The target was an actinobacterial-type integration host factor from an unclassified Rhodococcus, or possibly one domain of it.

Target sequence: MADVPALTSEERAEAWAKAAAIRKARRDILLAVQTGQLTVSDVLEHAETNAIVSKTWVSALMKALPGADAVWASQILKELSIADNQRIGGLSAKQRQDLLGITTRRWDRGG

Starting antibody Fv, numbered sequentially along each chain: VH: QVQLVQSGAEVKKPGASVKVSCKASGYTFDDDQISWVRQAPGQGLEWMGVIFTFVLIFYAQKLQGRVTMTTDTSTSTAYMELRSLRSDDTAVYYCARLFDGIMAVWGQGTTVTVSS VL: DIQMTQSPSSLSASVGDRVTITCRASEDIDDFLSWYQQKPGKAPKLLIYAADDLETGVPSRFSGSGSGTDFTLTISSLQPEDFATYYCQQDLNGITFGQGTKLEIK

Predicted starting complex, target first:
């Protein structure tokens, strides 16, 4: 297995700053979910064109929902056969439909 | 149900190398980030670096040139190799899954003892 | 590198006490700050991320505050299971831990 070439100090700092900006952008999206500004349906739609959203773990989205707790989120993901590190963009059509059904029941008049 | 299970304790002589494994269960590696952290006896936590599966590697500057981190996605296993060992490399070595700068899932730790 | 300095290095407290631990960054790290708890022989456990966000399953007696360079972890009413070593960690540029604060039972 070949090693990845070492980055210079400047290249490392630039790459880390870019990664930090992406982390903050993802956190802002999840906060918008937590405050009710974005629905699960909105997030799934954004994932079609936004790589930050697409690469976000479904588990992180579930934990961000208002009133959600980790036990509930974990149980739901297990029931829907969604892995803990499943990316939003990688959900099957059935998984998307099932997830929307469960989250609509909890957030049925979001907006 | 996500777990990281590390290889067993190692005893090494100065100048040797050590390779610690970290196997994920409860999910399959894809583009996951695995971070490595060590802790000398009675000391604090020291970040060693992180590997993004086949994309980017960041090593702590003081370890540059002595450390190699790799992954094998077919076995969902990450590896950390530390070369040219010195007695002050004696520590417990942890792997952790890094998500957005956060390490919520840690391996159990691997004790590496370097003695003459 | 961004250096993280914790204060105090150790402290003794009684069950029921309010405990405050501080962490100072050598440069502005916005809110890219996490707190970990570690008991002897165990891996660290995440408590707080993004300076003030409580990790799921962590008791509400734990809270975080601060931004920029000065951060605080508070335990509002100390419980027997809270005796441990606490670490702050920045993730704005690389990852750096504070040196730790050992909280001992008085």
């Amino acid at each position: 297995m070949a090693d990845v070439p070492a980055l210079t100090s400047e290249e490392r700092a630039e790459a880390w700053a870019k990664a930090a900006a992406i982390r903050k952008a993802r956190r802002d999206i999840l906060l918008a979910v937590q405050t009710g500004q974005l629905t699960v349906s909105d997030v799934l739609e954004h994932a079609e064109t936004n790589a930050i959203v697409s690469k976000t773990w479904v588990s992180a989205l579930m934990k961000a929902l208002p009133g959600a707790d980790a036990v509930w989120a974990s149980q739901i993901l297990k029931e829907l056969s969604i892995a803990d590190n499943q990316r939003i963009g990688g959900l099957s059509a059935k998984q998307r439909q099932d997830l929307l059904g469960i989250t609509t029941r909890r957030w049925d008049r979001g907006g | 149900q996500v777990q990281l299970v590390q290889s067993g304790a190692e005893v090494k002589k100065p100048g040797a190398s050590v390779k610690v494994s970290c196997k994920a269960s409860g999910y399959t590696f894809d583009d996951d980030q695995i971070s490595w952290v060590r802790q000398a006896p009675g000391q604090g936590l020291e970040w060693m670096g992180v590997i993004f599966t086949f994309v980017l590697i960041f090593y702590a500057q003081k370890l540059q040139g002595r450390v190699t981190m790799t992954t094998d996605t077919s076995t969902s296993t990450a590896y950390m190799e530390l070369r040219s060992l010195r007695s002050d490399d004696t520590a417990v070595y942890y792997c952790a899954r890094l998500f957005d700068g956060i390490m919520a899932v840690w391996g159990q730790g691997t004790t590496v003892t370097v003695s003459s | 590198d961004i250096q993280m300095t914790q204060s105090p290095s150790s402290l003794s407290a009684s069950v029921g006490d309010r405990v405050t631990i501080t962490c100072r960054a050598s440069e502005d790290i916005d809110d890219f700050l996490s707190w970990y708890q570690q008991k002897p022989g165990k891996a660290p456990k995440l408590l707080i991320y993004a300076a003030d966000d409580l990790e799921t399953g962590v008791p509400s007696r734990f809270s975080g505050s601060g931004s920029g360079t000065d951060f605080t972890l508070t335990i509002s009413s100390l419980q027997p299971e809270d005796f441990a070593t606490y670490y702050c960690q920045q993730d704005l540029n690389g990852i750096t831990f504070g040196q730790g604060t050992k909280l001992e039972i008085k």

All structures were predicted, and every effect on binding was computed from them rather than measured.

## Mutant 1: heavy 100 and light 94

Once heavy Asp100→Glu and light Gly94→Tyr were introduced, the predicted interaction with the target strengthened. In CDR-H3, Glu100 did what the shorter aspartate had done, lying against target Arg23 and forming a salt bridge with Arg26. In CDR-L3, glycine had only grazed target Trp16, whereas Tyr94 packed against it and hydrogen-bonded to the backbone of target Ala13.

The pose also shifted: light Asp31 gained a salt bridge with target Lys24, and heavy Ile57 left target Val4. The tyrosine offered the more obvious explanation, but neither edit was tested alone. Both entered the baseline.

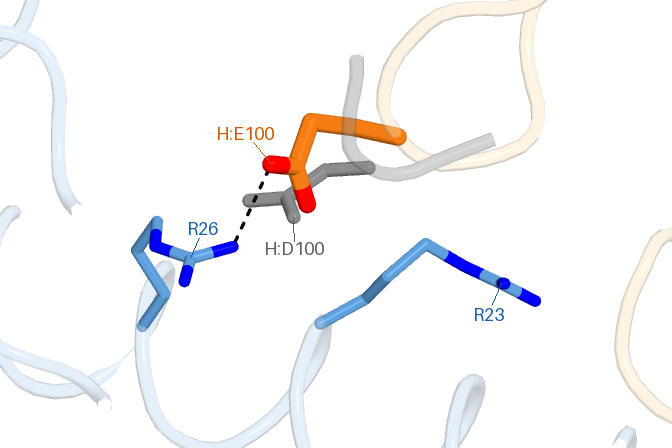
Heavy Asp100→Glu beside target Arg23 and Arg26, with the old side chain gray, the new one orange and target residues blue. These views use one predicted model apiece and draw its polar contacts as dashes; the text counts only contacts that most of the models share.

## Mutant 2: heavy 98

With heavy Leu98→Phe, binding was predicted to be better. The CDR-H3 leucine had hardly reached target Trp16, while phenylalanine packed against it, probably because a broad, flat ring covers an indole more fully. Heavy Glu100 lost its packing on target Arg23, and light Asp30 its salt bridge with target Lys24, but the edit was carried forward.

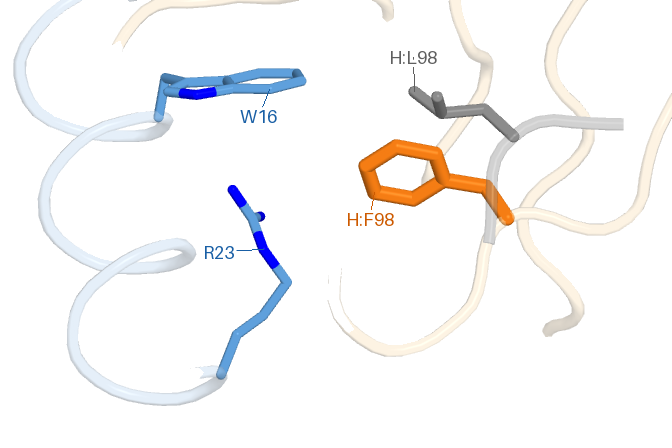
Heavy Leu98→Phe with target Trp16 and Arg23.

## Mutant 3: light 56 and 91

The modelled interaction between the target and the light Thr56→Ser, light Asp91→Asn mutant suffered. In CDR-L2, Ser56 replaced packing on target Ala70 with a hydrogen bond to its backbone. In CDR-L3, neutral Asn91 kept a backbone hydrogen bond with target Arg23, but lost the aspartate's salt bridge to that residue and its backbone hydrogen bond with target Trp16. The salt bridge to target Lys24 passed from light Asp31 to light Asp30.

Removing a charge opposite Arg23 was a plausible cause, although the two edits were not separated. Neither was kept.

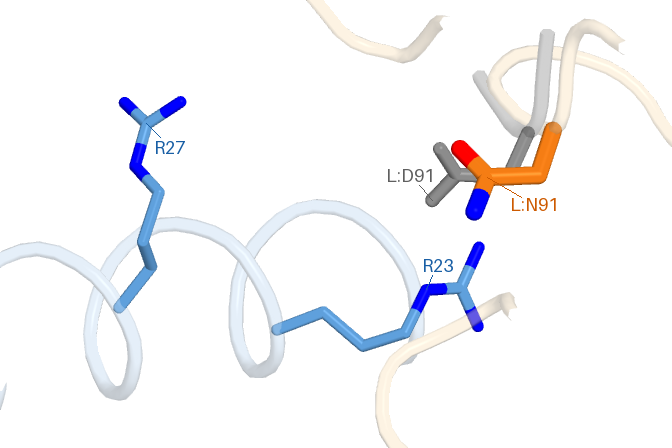
Light Asp91→Asn with target Arg23 and Arg27.

## Mutant 4: light 30

The light Asp30→Trp mutant was expected to bind more weakly than the baseline. The CDR-L1 aspartate had only brushed target Lys24, and tryptophan found no stable contact at all. Even a loosely placed carboxylate may have been useful near this basic helix, and the large ring offered nothing in exchange. Asp30 stayed.

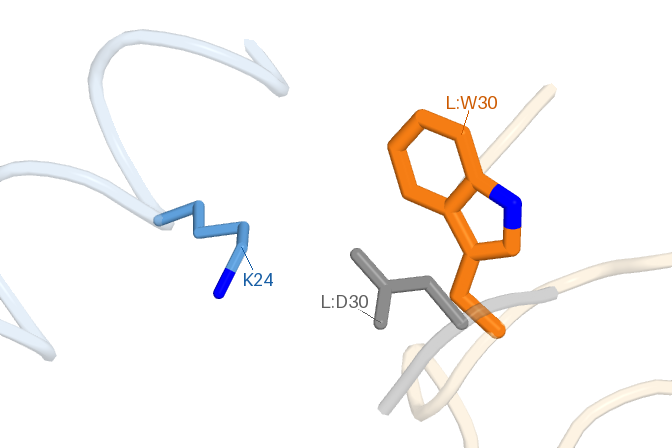
Light Asp30→Trp near target Lys24.

## Mutant 5: light 32

The binder was altered by light Phe32→Arg, and its predicted grip loosened greatly. The CDR-L1 phenylalanine had rested on target Ala20 and Lys24. The mutant could not be placed on the target reliably, so its contacts were unknown. Presumably arginine both removed a nonpolar surface and brought positive charge to a helix already rich in it. The edit was discarded.

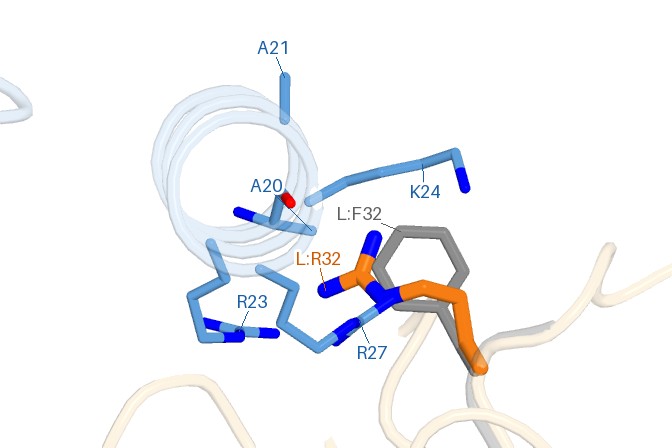
Light Phe32→Arg, with the mutant laid onto the earlier design's pose, beside target Ala20, Ala21, Arg23, Lys24 and Arg27.

## Mutant 6: heavy 97

Once heavy Arg97→Asn was introduced, the computed interaction weakened. This CDR-H3 arginine had packed on target Trp57 and formed a salt bridge with target Asp84. Asparagine, shorter and uncharged, scarcely reached the tryptophan and lost the bridge, which probably explained the decline.

Elsewhere, heavy Asp32 paired with target Arg87, light Asp30 paired with target Lys24, and heavy Glu100 regained its packing on target Arg23. These gains did not compensate, and Arg97 was retained.

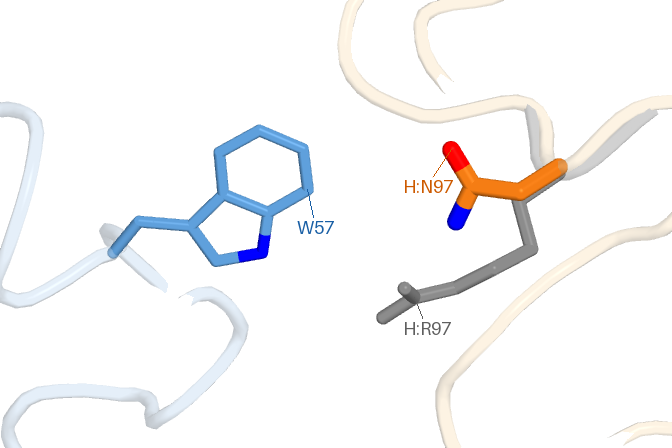
Heavy Arg97→Asn beside target Trp57, with the old binder laid onto the new pose.

## Mutant 7: light 30

With light Asp30→Ser, binding was likely to be poorer. Serine, like aspartate, made only glancing contact with target Lys24. Further away, heavy Arg97 lost its hold on target Trp57 and Asp84, while heavy Glu100 gained packing on target Arg23. The local contacts did not explain the result, which may have reflected the missing charge or the distant rearrangement. The baseline stood.

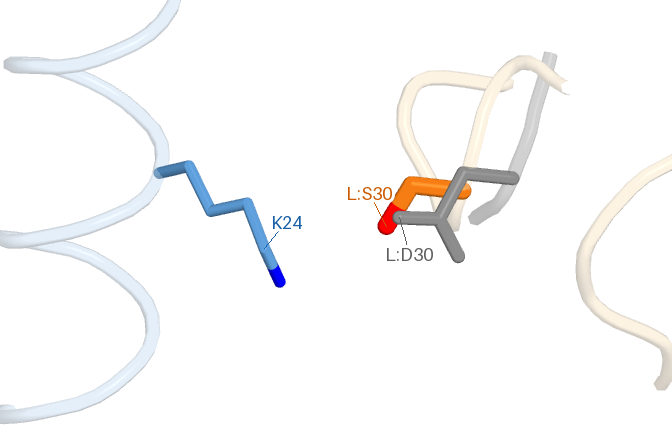
Light Asp30→Ser near target Lys24.

## Mutant 8: heavy 58

The predicted interaction between the target and the heavy Phe58→Ser mutant suffered severely. From CDR-H2, the phenylalanine had covered target Arg12, Ala15 and Trp16, neighbours on one face of a helix. With serine, no dependable pose emerged. A small polar side chain presumably could not replace that nonpolar cover, and Phe58 was kept.

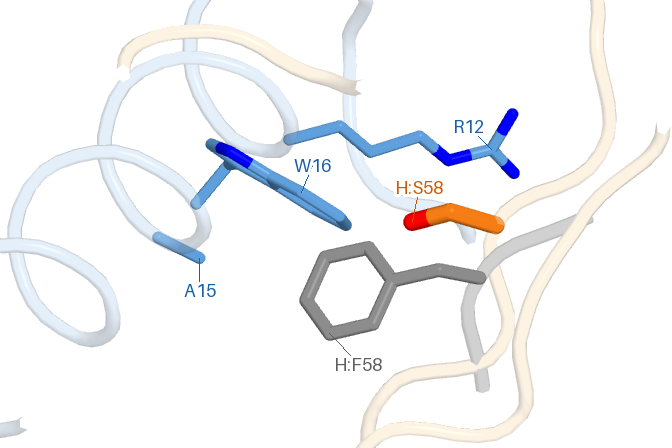
Heavy Phe58→Ser with target Arg12, Ala15 and Trp16.

## Mutant 9: heavy 32

The heavy Asp32→Tyr mutant was expected to bind more strongly than the baseline. The CDR-H1 aspartate had been in marginal contact with target Trp57 and Asn85, whereas tyrosine packed on Trp57. Neighbouring heavy Asp31 gave up its salt bridge with target Arg87, settled against Trp57 and Asn85, and hydrogen-bonded to the latter.

Heavy Arg97 no longer packed on target Trp57, and heavy Ile57 lost a backbone hydrogen bond with target Arg12. An aromatic partner for the tryptophan, together with the new Asp31 contacts, apparently outweighed these losses. Tyr32 joined the baseline.

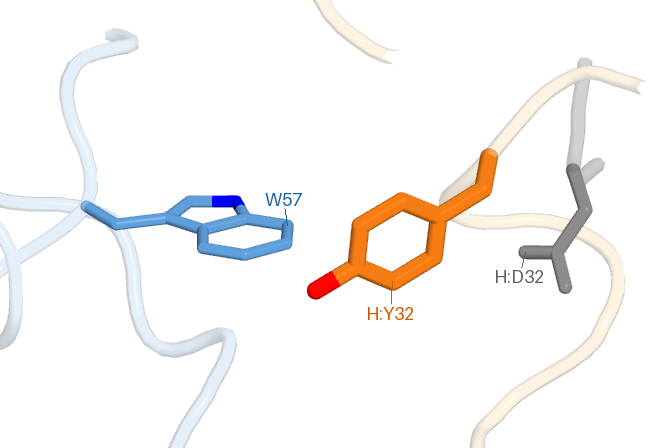
Heavy Asp32→Tyr beside target Trp57, with the old binder laid onto the new pose.

## Mutant 10: light 95

The binder was altered by light Ile95→Val, and its modelled grip remained about as it was. Both side chains packed on target Trp16 from CDR-L3, suggesting that isoleucine's extra carbon was dispensable. Heavy Ile57 recovered its backbone hydrogen bond with target Arg12, without evident benefit. The edit was not adopted.

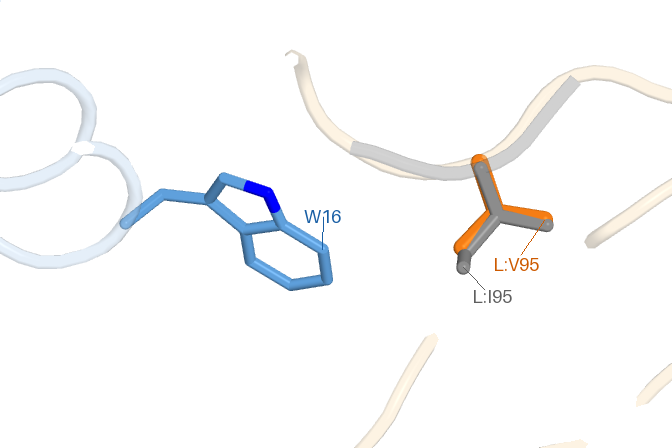
Light Ile95→Val against target Trp16.

## Mutant 11: heavy 57 and 102, light 93

Once heavy Ile57→Thr, heavy Ile102→Ser and light Asn93→Lys were introduced, the predicted interaction strengthened. Before and after, heavy 57 in CDR-H2 only skimmed target Arg12, heavy 102 in CDR-H3 had no lasting target contact, and light 93 in CDR-L3 only skimmed target Trp16. Heavy framework Trp47 even lost its packing on Trp16. The contacts did not account for the gain, and no single edit could be credited. All three were carried forward.

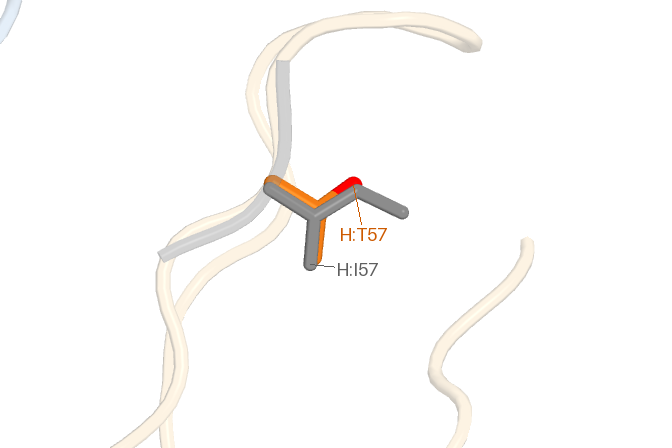
Heavy Ile57→Thr, with no target residue close enough to be drawn.

## Mutant 12: heavy 52

With heavy Phe52→Met, binding was predicted to be comparable. Both residues sat at the fringe of target Trp16, so exchanging this CDR-H2 ring for a flexible nonpolar chain probably put little at stake. The baseline kept Phe52.

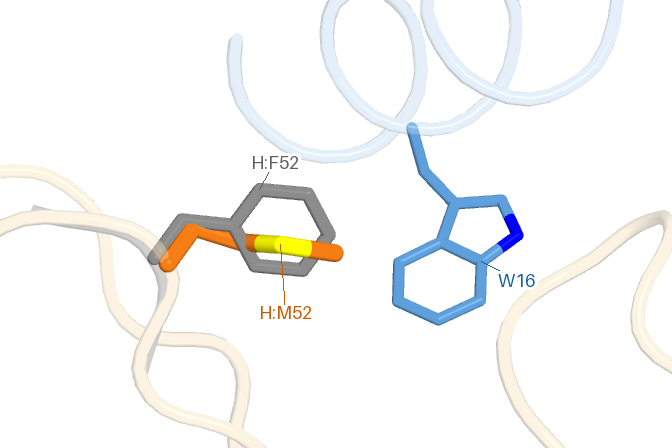
Heavy Phe52→Met near target Trp16.

## Mutant 13: heavy 104

The computed interaction between the target and the heavy Ala104→Asp mutant was essentially unaffected. Neither residue made steady contact from this CDR-H3 position. Added negative charge seemed to offer little without a basic partner in reach, and the edit was left out.

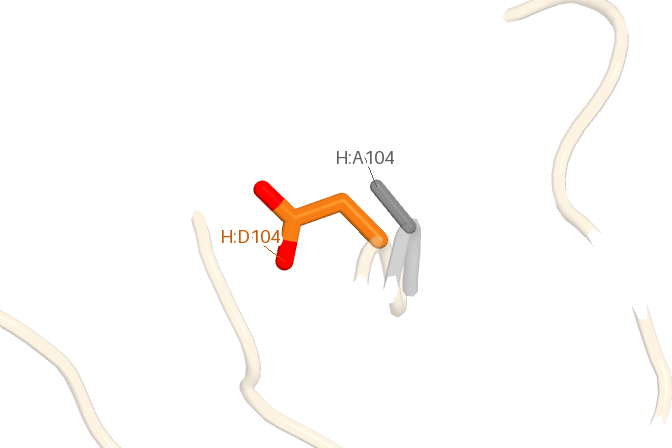
Heavy Ala104→Asp, with no target residue close enough to be drawn.

## Mutant 14: heavy 58

The heavy Phe58→Leu mutant was expected to bind on par with the baseline. Leucine still packed on target Arg12 and Trp16, though not on Ala15. Its neighbours adjusted: heavy Trp47 and Phe52 packed on Trp16, Phe52 also reached target Ala19, and heavy Val50 withdrew from Trp16. Set beside the serine mutant, this suggested that the position needed nonpolar bulk but not necessarily a ring. Phe58 remained.

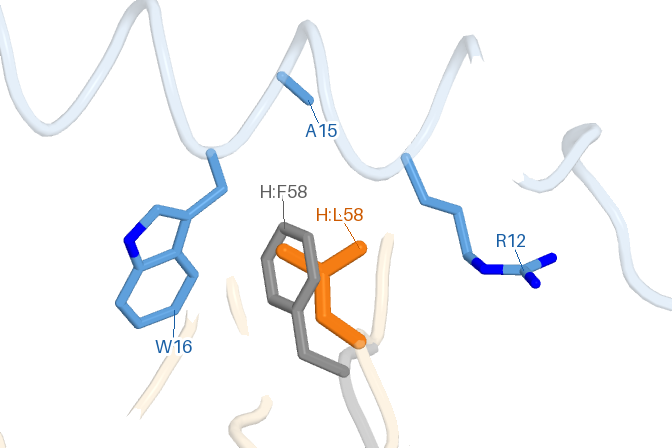
Heavy Phe58→Leu with target Arg12, Ala15 and Trp16.

## Mutant 15: heavy 103, light 30 and 53

The binder was altered by heavy Met103→Leu, light Asp30→Ser and light Asp53→Ser, and its predicted grip stayed much the same. Heavy 103 in CDR-H3 and light 53 in CDR-L2 had no steady target contact in either form. Light Asp30 formed a salt bridge with target Lys24 in this baseline, and serine reduced that to a faint touch.

The same serine edit had lowered predicted binding on its own, so either its cost depended on the background or the accompanying edits offset it. None of the three was kept.

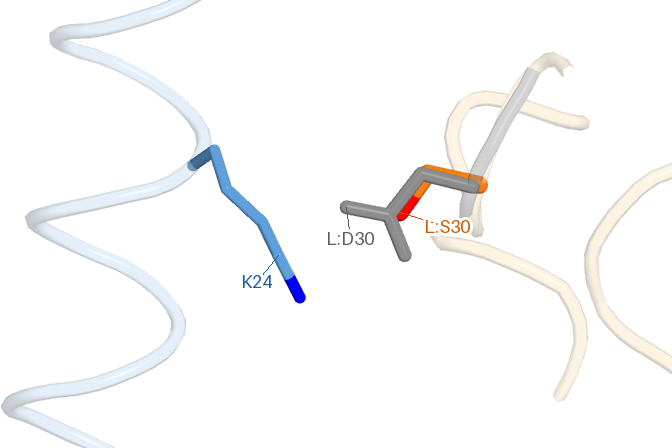
Light Asp30→Ser near target Lys24.

## What the predictions favored

The best design was mutant 11, predicted to bind far better than the starting Fv, with a confidently modelled interface. It carried heavy Asp32→Tyr, Ile57→Thr, Leu98→Phe, Asp100→Glu and Ile102→Ser, with light Asn93→Lys and Gly94→Tyr.

Final sequence: VH: QVQLVQSGAEVKKPGASVKVSCKASGYTFDDYQISWVRQAPGQGLEWMGVIFTFVLTFYAQKLQGRVTMTTDTSTSTAYMELRSLRSDDTAVYYCARFFEGSMAVWGQGTTVTVSS VL: DIQMTQSPSSLSASVGDRVTITCRASEDIDDFLSWYQQKPGKAPKLLIYAADDLETGVPSRFSGSGSGTDFTLTISSLQPEDFATYYCQQDLKYITFGQGTKLEIK

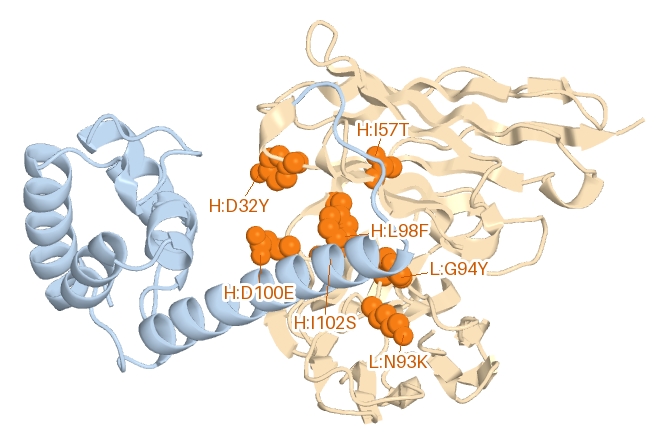
The whole final complex, with the target pale blue, the binder pale orange and side chains that differ from the start as orange spheres.

The predictions favored nonpolar cover for the target's two contacted tryptophans. Helical Trp16 was surrounded by heavy Val50, Phe58 and Phe98 and light Tyr94 and Ile95. Phenylalanine outperformed leucine at heavy 98, whereas leucine sufficed at heavy 58 and valine at light 95. Target Trp57, in a loop, was met by heavy Tyr32, Phe99 and Asp31, the last also hydrogen-bonding to target Asn85.

Along the target's basic helix, the models favored carboxylates: light Asp91 for Arg23, heavy Glu100 for Arg26, light Asp31 for Lys24 and Arg27, and, less consistently, light Asp30 for Lys24. Among them, light Phe32 supplied a nonpolar face for target Ala20, Lys24 and Arg27.

The edits most to be avoided, by these predictions, were a small polar residue at heavy 58 and a positive charge at light 32. Replacing heavy Arg97 with asparagine was also unfavorable while it engaged target Trp57 and Asp84, and removing the acid at light 30 or 91 never accompanied a gain. The target appeared to want large nonpolar side chains against its tryptophans and acids within reach of its basic helix.